Interviewer: The target is 2-amino-3-carboxymuconate-6-semialdehyde decarboxylase from Rhabditomorpha.

Its sequence is: MLIAGNGRDGDAHVGDGGRTDRQKIDVHAHVLPRYIPDFAQKFGYAGFVTLDHRADGTTHMMKDGKLFRVVEPNCFDIQARLKDLDSARVDVQCLSTVPVMFSYWAKPEHTEEISRFVNDDLLAQCQHAPDRLIPLATLPMNDIPRAVQVGSYGN

The starting minibinder is: GRYRAPLSPFLEIFLPRTGKTIALLGPGDEELSDDEFAERLRQNVARAEGLSVDDVEAEVTASTDDTLEITVTEPERITTFIFHF

The predicted pose of the binder on its target:
């Protein structure tokens, strides 16, 4: 008999009927928004990233007009991510935004706006597969907001 | 031993059975070996799920430079947690 609560998936790995319920959980991985507003233009100073989704299918993360990183589709494409999880036999992945989006170096009111944007995007992405993708809040100071978010996401 | 990332004073995990996220490590818990980390996970899972610690086992099932897998065995449930550093 399963002891699992609501939202359990990955009962048995393929072909293992009648065995103890098994699950593999990636406790912390990162996701990017598919489309990132041009915060440098909006706020009037440098240091923010955007994504350039190129016609050849590659995606470049750009920072201040320079290539910062080439990103693979599973970073921002939820279906590509789910296919990768299936291939790795990972039942649940807990997600937060990529650290470059934390923007703690920016002005506080801008960091707050970015935090709202990334948290809204994270929730929307996880809703595509709520039994597989669990959002972890991005906390500006890792104290008071995180304590509240832990209680909210753990329900 | 593994060094906990400095971005947060806590390491959190999601427990599928309860549907809740709990803090696994907090202030003062730095520099745990892999086995100490697994033992801490065993105790916290047992406590969070209302199980006797004697009914929960935890073992390191994979370890690389940046990834640790710990498998927790409960009476009717086996969960493998993958940690990235």
């Amino acid at each position: 008999m399963l002891i699992a609560g609501n939202g359990r998936d990955g009962d048995a790995h393929v072909g293992d009927g009648g065995r103890t319920d098994r699950q593999k959980i990636d406790v912390h991985a990162h996701v990017l928004p598919r489309y990132i507003p041009d915060f440098a233009q909006k706020f009037g100073y440098a240091g923010f990233v955007t994504l350039d989704h190129r016609a050849d299918g590659t995606t470049h993360m750009m920072k201040d007009g320079k290539l910062f990183r080439v990103v693979e589709p599973n970073c921002f494409d939820i279906q590509a991510r789910l296919k990768d999880l299936d291939s790795a036999r990972v039942d649940v992945q807990c997600l937060s935004t990529v650290p470059v989006m934390f923007s703690y170096w920016a002005k506080p009111e801008h960091t707050e706006e970015i935090s709202r944007f990334v948290n809204d995007d994270l929730l929307a992405q996880c809703q595509h597969a709520p039994d597989r993708l669990i959002p972890l809040a991005t906390l500006p100071m890792n104290d008071i907001p995180r304590a509240v978010q832990v209680g909210s996401y753990g329900n | 031993g593994r060094y906990r990332a400095p971005l947060s004073p806590f390491l959190e995990i999601f427990l599928p059975r309860t549907g809740k996220t709990i803090a696994l490590l907090g202030p003062g818990d730095e520099e745990l070996s892999d086995d100490e980390f697994a033992e801490r996970l065993r105790q916290n899972v047992a406590r969070a799920e209302g199980l006797s610690v004697d009914d929960v086992e935890a073992e390191v099932t994979a370890s690389t430079d940046d990834t640790l897998e710990i498998t927790v065995t409960e009476p009717e449930r086996i969960t493998t947690f993958i940690f990235h550093f």

Designer: Every structure and change in binding discussed here is predicted, not measured.

Interviewer: The first mutant of the binder has histidine in place of Phe10 and alanine in place of Glu12. What happens?

Designer: Predicted affinity is about the same. His10 rests against target His28, where Phe10 had no steady partner, while Ala12 loses a faint contact with target Val150. The starting design remains the parent, the best so far, on which each new mutant builds.

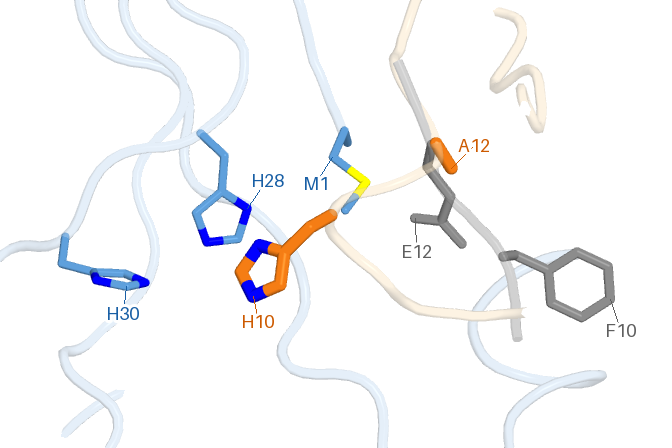
His10 and Ala12 near target His28 and His30, with the old binder overlaid on the new pose; old side chains are gray, new ones orange and target residues blue. Here and below, any dashes link polar atoms that lie close in one sampled model; the text goes by what most predictions agree on, which may be fewer bonds.

Interviewer: What about lysine in place of Ile13, with isoleucine in place of Thr80?

Designer: The modelled interaction gets weaker. Ile13, in strand 1, covered target Val27, and lysine does not. Ile80, in strand 5, keeps the backbone hydrogen bonds to target Gln23 and Ile25 but loses contact with Lys24. The binder also docks differently, so the cause is hard to place.

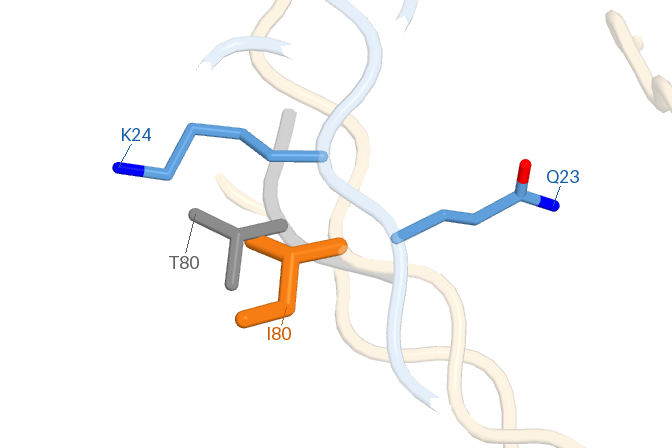
Isoleucine in place of Thr80, beside target Gln23 and Lys24.

Interviewer: And aspartate in place of Glu76, with glycine in place of Arg77?

Designer: Predicted affinity falls. Loop position 76 loses its backbone hydrogen bond to target Asp21, and binder Ile78 leaves target Thr20. Glycine's flexibility may loosen the start of strand 5, though neither substitution is tested alone.

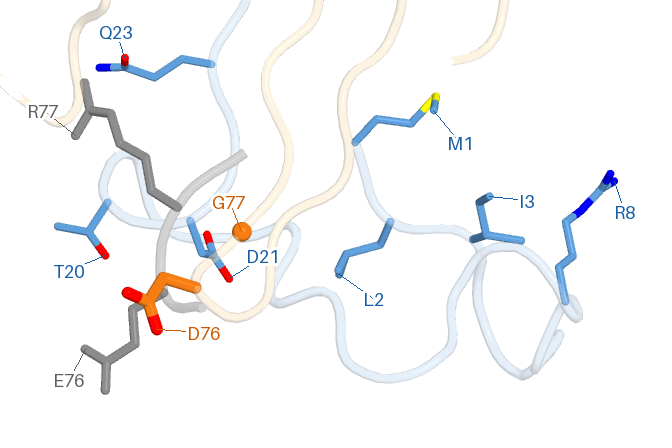
The Asp76 and Gly77 substitutions, near target Thr20, Asp21 and Gln23.

Interviewer: Next is proline in place of Thr18 and glutamine in place of Arg77.

Designer: Predicted affinity is far lower, and the binder cannot be placed reliably. Thr18, in a loop, had no steady contact, and Arg77 only grazed target Thr20 and Asp21, so the contacts don't explain the drop.

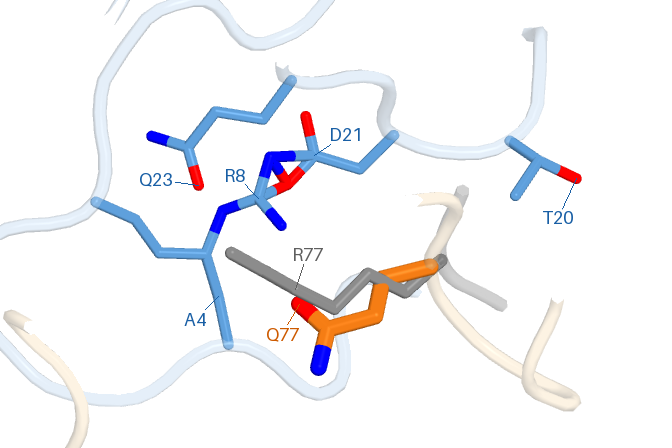
Glutamine in place of Arg77, overlaid on the parent's pose near target Thr20, Asp21 and Gln23.

Interviewer: How about isoleucine in place of Thr21 and proline in place of Ala23?

Designer: The modelled interaction gets stronger. Neither of these strand 2 positions had a steady contact, but Ile21 now lies against target Ile134 and Leu136. Covering that hydrophobic pair plausibly helps, although Pro23, still without a partner, could act through backbone shape. This mutant becomes the parent.

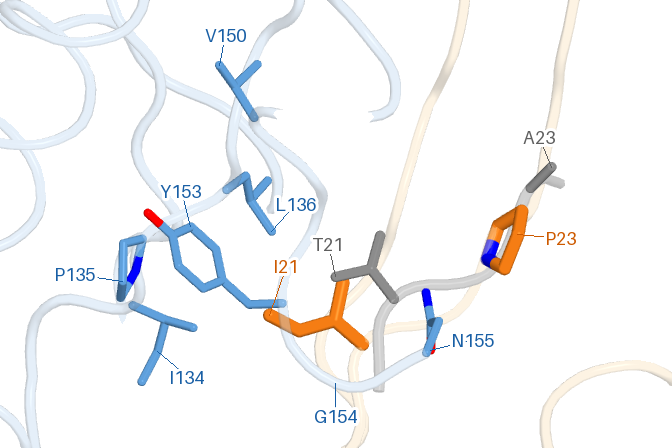
The Ile21 and Pro23 substitutions, with target Ile134, Pro135 and Leu136.

Interviewer: What comes of arginine in place of Pro16 and valine in place of Ile78?

Designer: Predicted affinity falls sharply. Loop position 16 trades target Ile25 for Val92. Val78 keeps its backbone bonds and its contact with target Arg22 but no longer reaches Thr20. Binder Ile21 also loses target Leu136, so several packing losses may add up.

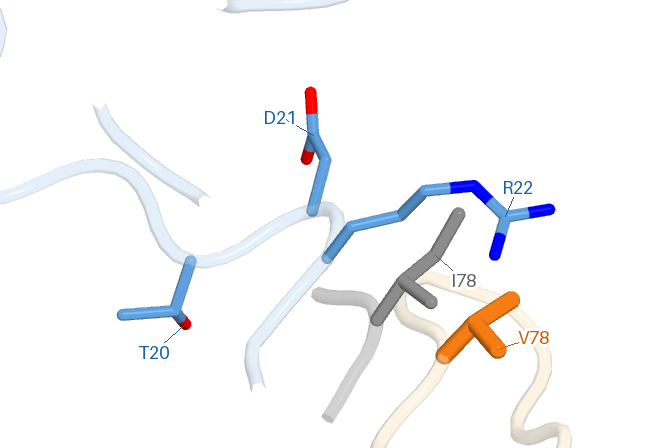
Valine in place of Ile78, beside target Thr20, Asp21 and Arg22.

Interviewer: And leucine in place of Pro23, with lysine in place of Ile78?

Designer: That pair is computed to be strongly unfavorable. Position 23 has no steady contact either way. Lys78 preserves the backbone bonds but gives up packing against target Thr20 and Arg22, and its positive charge sits near that arginine, which probably repels it.

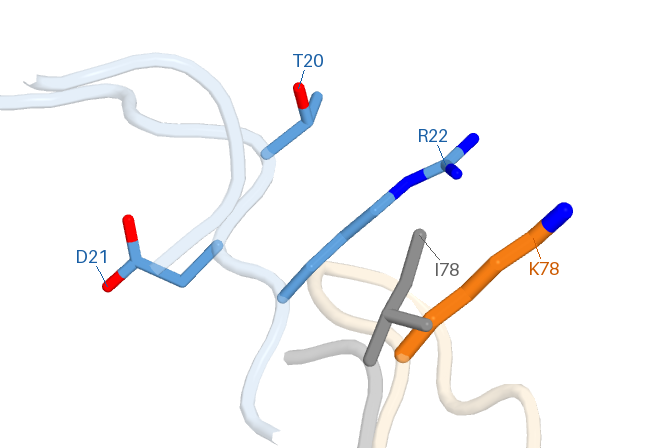
Lysine in place of Ile78, beside target Thr20, Asp21 and Arg22.

Interviewer: Suppose there is tryptophan in place of Ile21 and leucine in place of Arg77.

Designer: Predicted affinity hardly moves, so the parent stays. Trp21 covers target Ile134 and Leu136, as isoleucine did. Leu77 exchanges the parent's salt bridge with target Asp21 for packing against Asp21 and Gln23, which suggests the charge pair is replaceable.

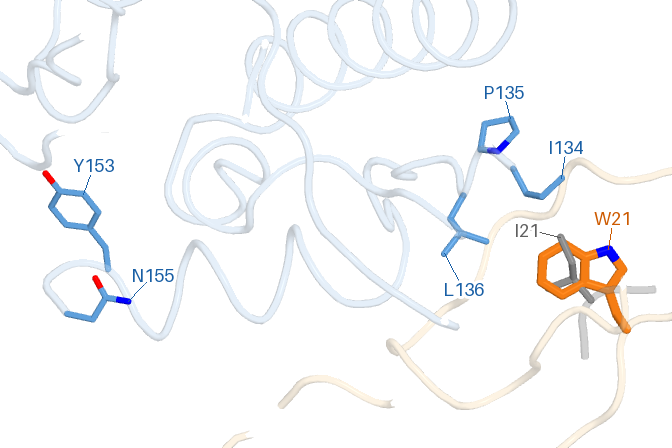
Tryptophan in place of Ile21, near target Ile134 and Leu136.

Interviewer: What about methionine in place of Phe81 and leucine in place of Phe83?

Designer: The modelled interaction gets much weaker, leaving no trustworthy arrangement of the complex. In the parent, both strand 5 rings meet target Val27, and Phe81 also meets target Ile25. The replacements are hydrophobic too, so aromatic size or shape may matter at one or both positions.

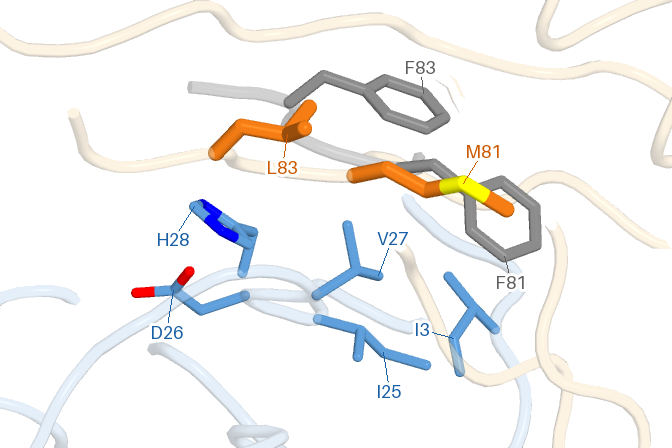
The Met81 and Leu83 substitutions, with target Ile25, Val27 and His28.

Interviewer: Now histidine in place of Arg77 and leucine in place of His84?

Designer: Predicted affinity is lower. His77 only brushes target Thr20 and Asp21, without the salt bridge. Leu84 contacts target Leu2, but its side chain cannot make histidine's hydrogen bond to target Asp26. Losing either acidic partner could contribute.

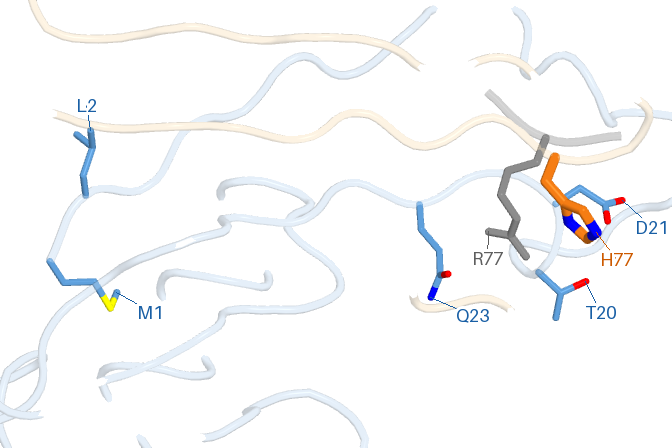
Histidine in place of Arg77, near target Thr20, Asp21 and Gln23.

Interviewer: How does tyrosine in place of Ser8 fare, with glutamate in place of Phe83?

Designer: Predicted affinity falls a long way. Loop position 8 has no steady partner before or after. Glu83 still touches target Val27 and even adds a hydrogen bond to target His28, but putting a charge against a hydrophobic side chain may cost more than that bond returns.

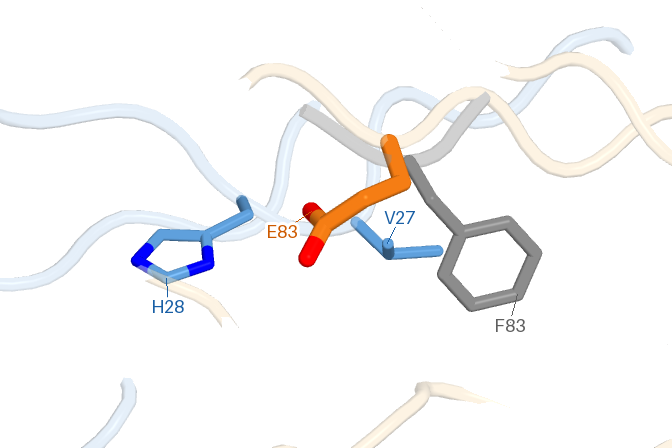
Glutamate in place of Phe83, beside target Val27 and His28.

Interviewer: And alanine in place of Glu12, with tyrosine in place of Thr79?

Designer: This is computed to be very unfavorable. Ala12 loses only glancing contacts with target Val27 and Leu136, and Tyr79 sits against target Ile25 as threonine did, so the contacts explain little. Ala12 appeared earlier in a neutral pair, which casts some suspicion on tyrosine's bulk.

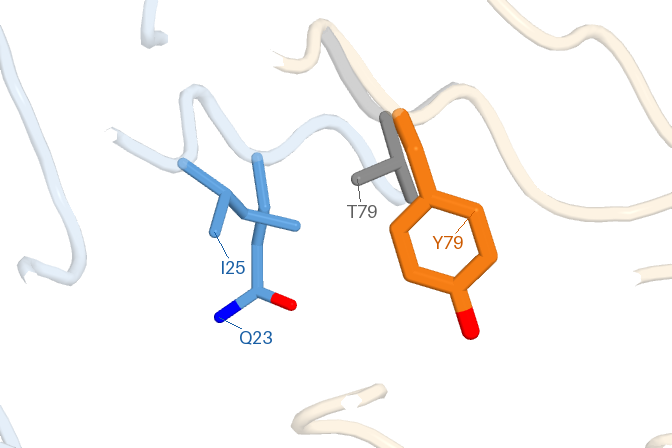
Tyrosine in place of Thr79 near target Gln23 and Ile25, with the old binder overlaid on the new pose.

Interviewer: What happens with arginine in place of Phe14 and isoleucine in place of Thr80?

Designer: The modelled interaction is essentially unchanged. Phe14, in strand 1, covered target Val92, Cys94 and Ile134, whereas arginine just skims Ile134. Ile80 keeps threonine's contacts. Other packing is lost too, but binder Leu11, Pro16 and Leu24 pick up target Leu136, Val92 and Val27 respectively, perhaps compensating. The parent is kept.

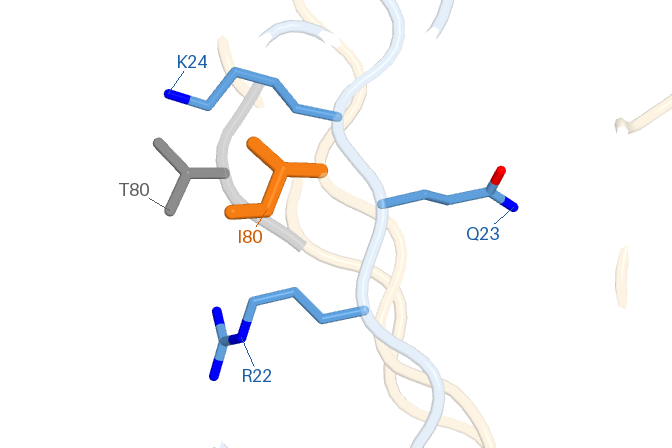
Isoleucine in place of Thr80, beside target Arg22, Gln23 and Lys24.

Interviewer: Next is glycine in place of Pro9 and tyrosine in place of Phe81.

Designer: Predicted affinity rises, and both substitutions pass into the new parent. Gly9 gives up a loop contact with target Met141, while Tyr81 keeps an aromatic ring against target Ile25 and Val27. Its hydroxyl shows no new hydrogen bond, and the contacts leave the gain unexplained.

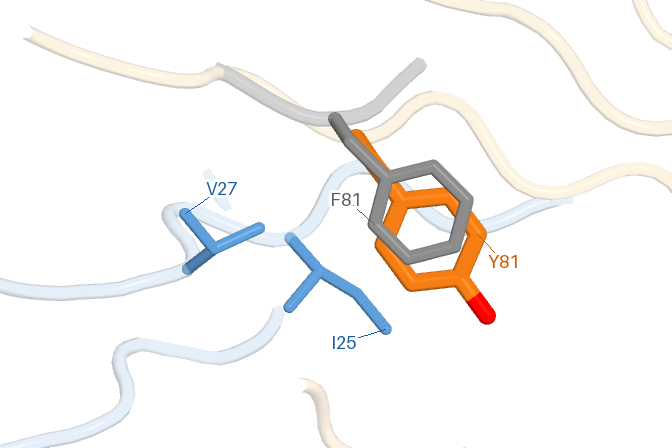
Tyrosine in place of Phe81, beside target Ile25 and Val27.

Interviewer: What about valine in place of Pro16 and methionine in place of Glu76?

Designer: Predicted affinity is much lower. Val16 loses proline's contact with target Ile25, while Met76, like the parent's glutamate, scarcely reaches target Thr20 and Asp21. Binder Phe14 also leaves target Val92 and Cys94, and binder Ile21 leaves target Ile134. Proline may hold the loop in a shape that positions these neighbors.

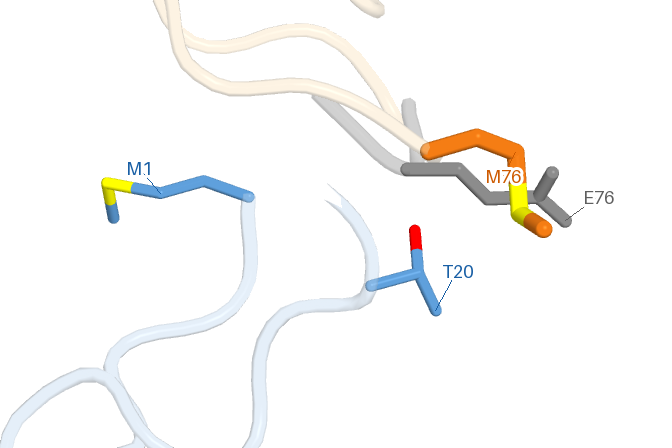
Methionine in place of Glu76, with target Met1 and Thr20.

Interviewer: And glutamine in place of Asp55, with glutamate in place of Arg77?

Designer: The modelled interaction gets far weaker. Loop position 55 makes no steady contact in either form. Glu77 loses the hydrogen bond that arginine makes to target Gln23 in this parent, and brings negative charge near target Asp21, a likely source of repulsion.

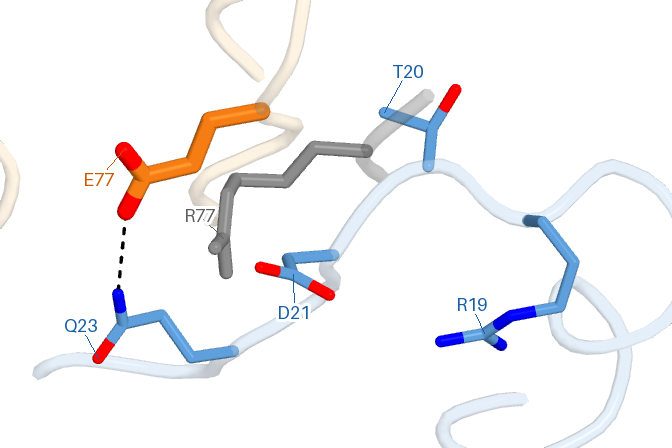
Glutamate in place of Arg77, near target Thr20, Asp21 and Gln23.

Interviewer: How about tryptophan in place of Ile21 and threonine in place of Ile78?

Designer: Predicted affinity falls steeply, and no dependable docking emerges. Trp21 was tolerated in an earlier pair, which points tentatively to Thr78. Smaller and more polar, threonine may be a poor match for isoleucine's packing against target Arg22.

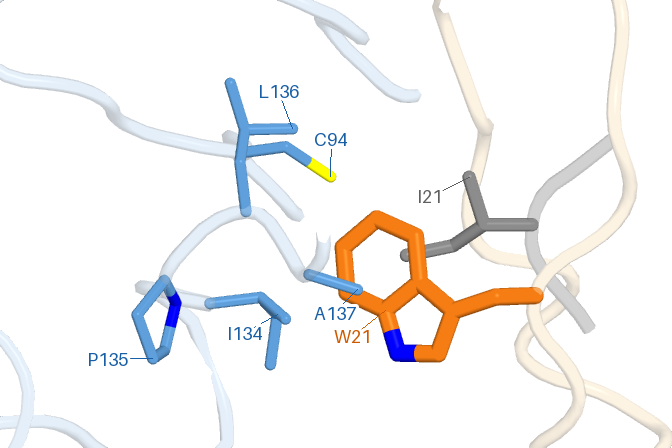
Tryptophan in place of Ile21, with target Cys94, Ile134 and Leu136.

Interviewer: What comes of tryptophan in place of Phe14 and aspartate in place of Glu76?

Designer: The pair is computed to be favorable and is carried forward. The larger ring of Trp14 keeps target Val92, Cys94 and Ile134 and also reaches Ile25, although binder Ile21 loses target Ile134. Asp76 restores the backbone hydrogen bond to target Asp21. Either substitution, or both, could account for the gain.

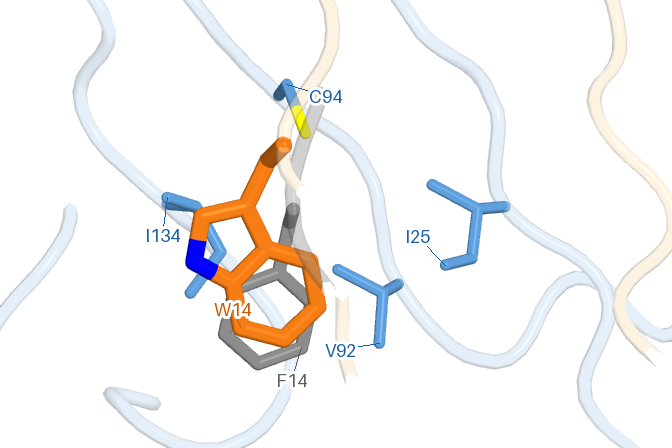
Tryptophan in place of Phe14, among target Ile25, Val92, Cys94 and Ile134.

Interviewer: Which design is best overall?

Designer: That one, which differs from the start by Gly9, Trp14, Ile21, Pro23, Asp76 and Tyr81. Its predicted affinity is far higher than the starting design's, and its interface is modelled with confidence.

Its sequence is: GRYRAPLSGFLEIWLPRTGKIIPLLGPGDEELSDDEFAERLRQNVARAEGLSVDDVEAEVTASTDDTLEITVTEPDRITTYIFHF

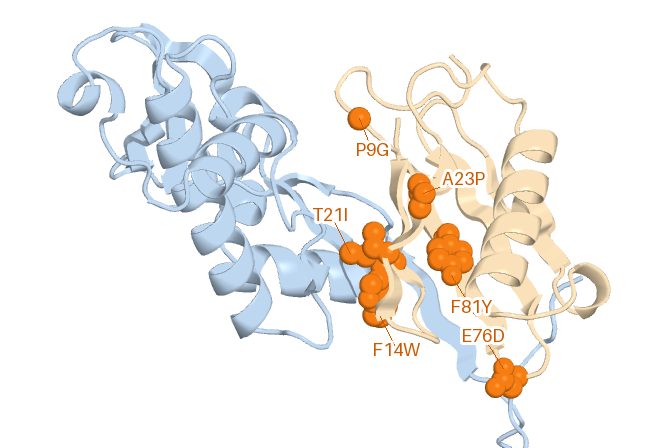
The whole final complex, with the target pale blue, the binder pale orange and side chains that differ from the start as orange spheres.

Interviewer: So what does this target want from a binder?

Designer: The predictions favor strand pairing, with binder positions 76, 78, 80 and 82 making backbone hydrogen bonds to target Asp21, Gln23, Ile25 and Val27. Along that binder strand, they favor isoleucine at 78 against target Thr20 and Arg22, a small threonine at 79, and aromatic rings at 81 and 83 over the target's Ile25 and Val27 surface. Binder Arg77 and His84 add hydrogen bonds to target Gln23 and Asp26, though leucine at 77 is tolerated in one pair.

Beside the strand, they favor hydrophobic cover: Ile13 on target Val27, Pro16 on target Ile25, Trp14 across target Ile25, Val92, Cys94 and Ile134, and a sizeable nonpolar residue at 21 on target Leu136.

Because the substitutions all come in pairs, single-position preferences are inferences. With that caution, the predictions argue against lysine or smaller side chains at binder position 78, negative charge at 77 or 83, a bulky ring at 79, replacing Pro16, and removing both rings at 81 and 83.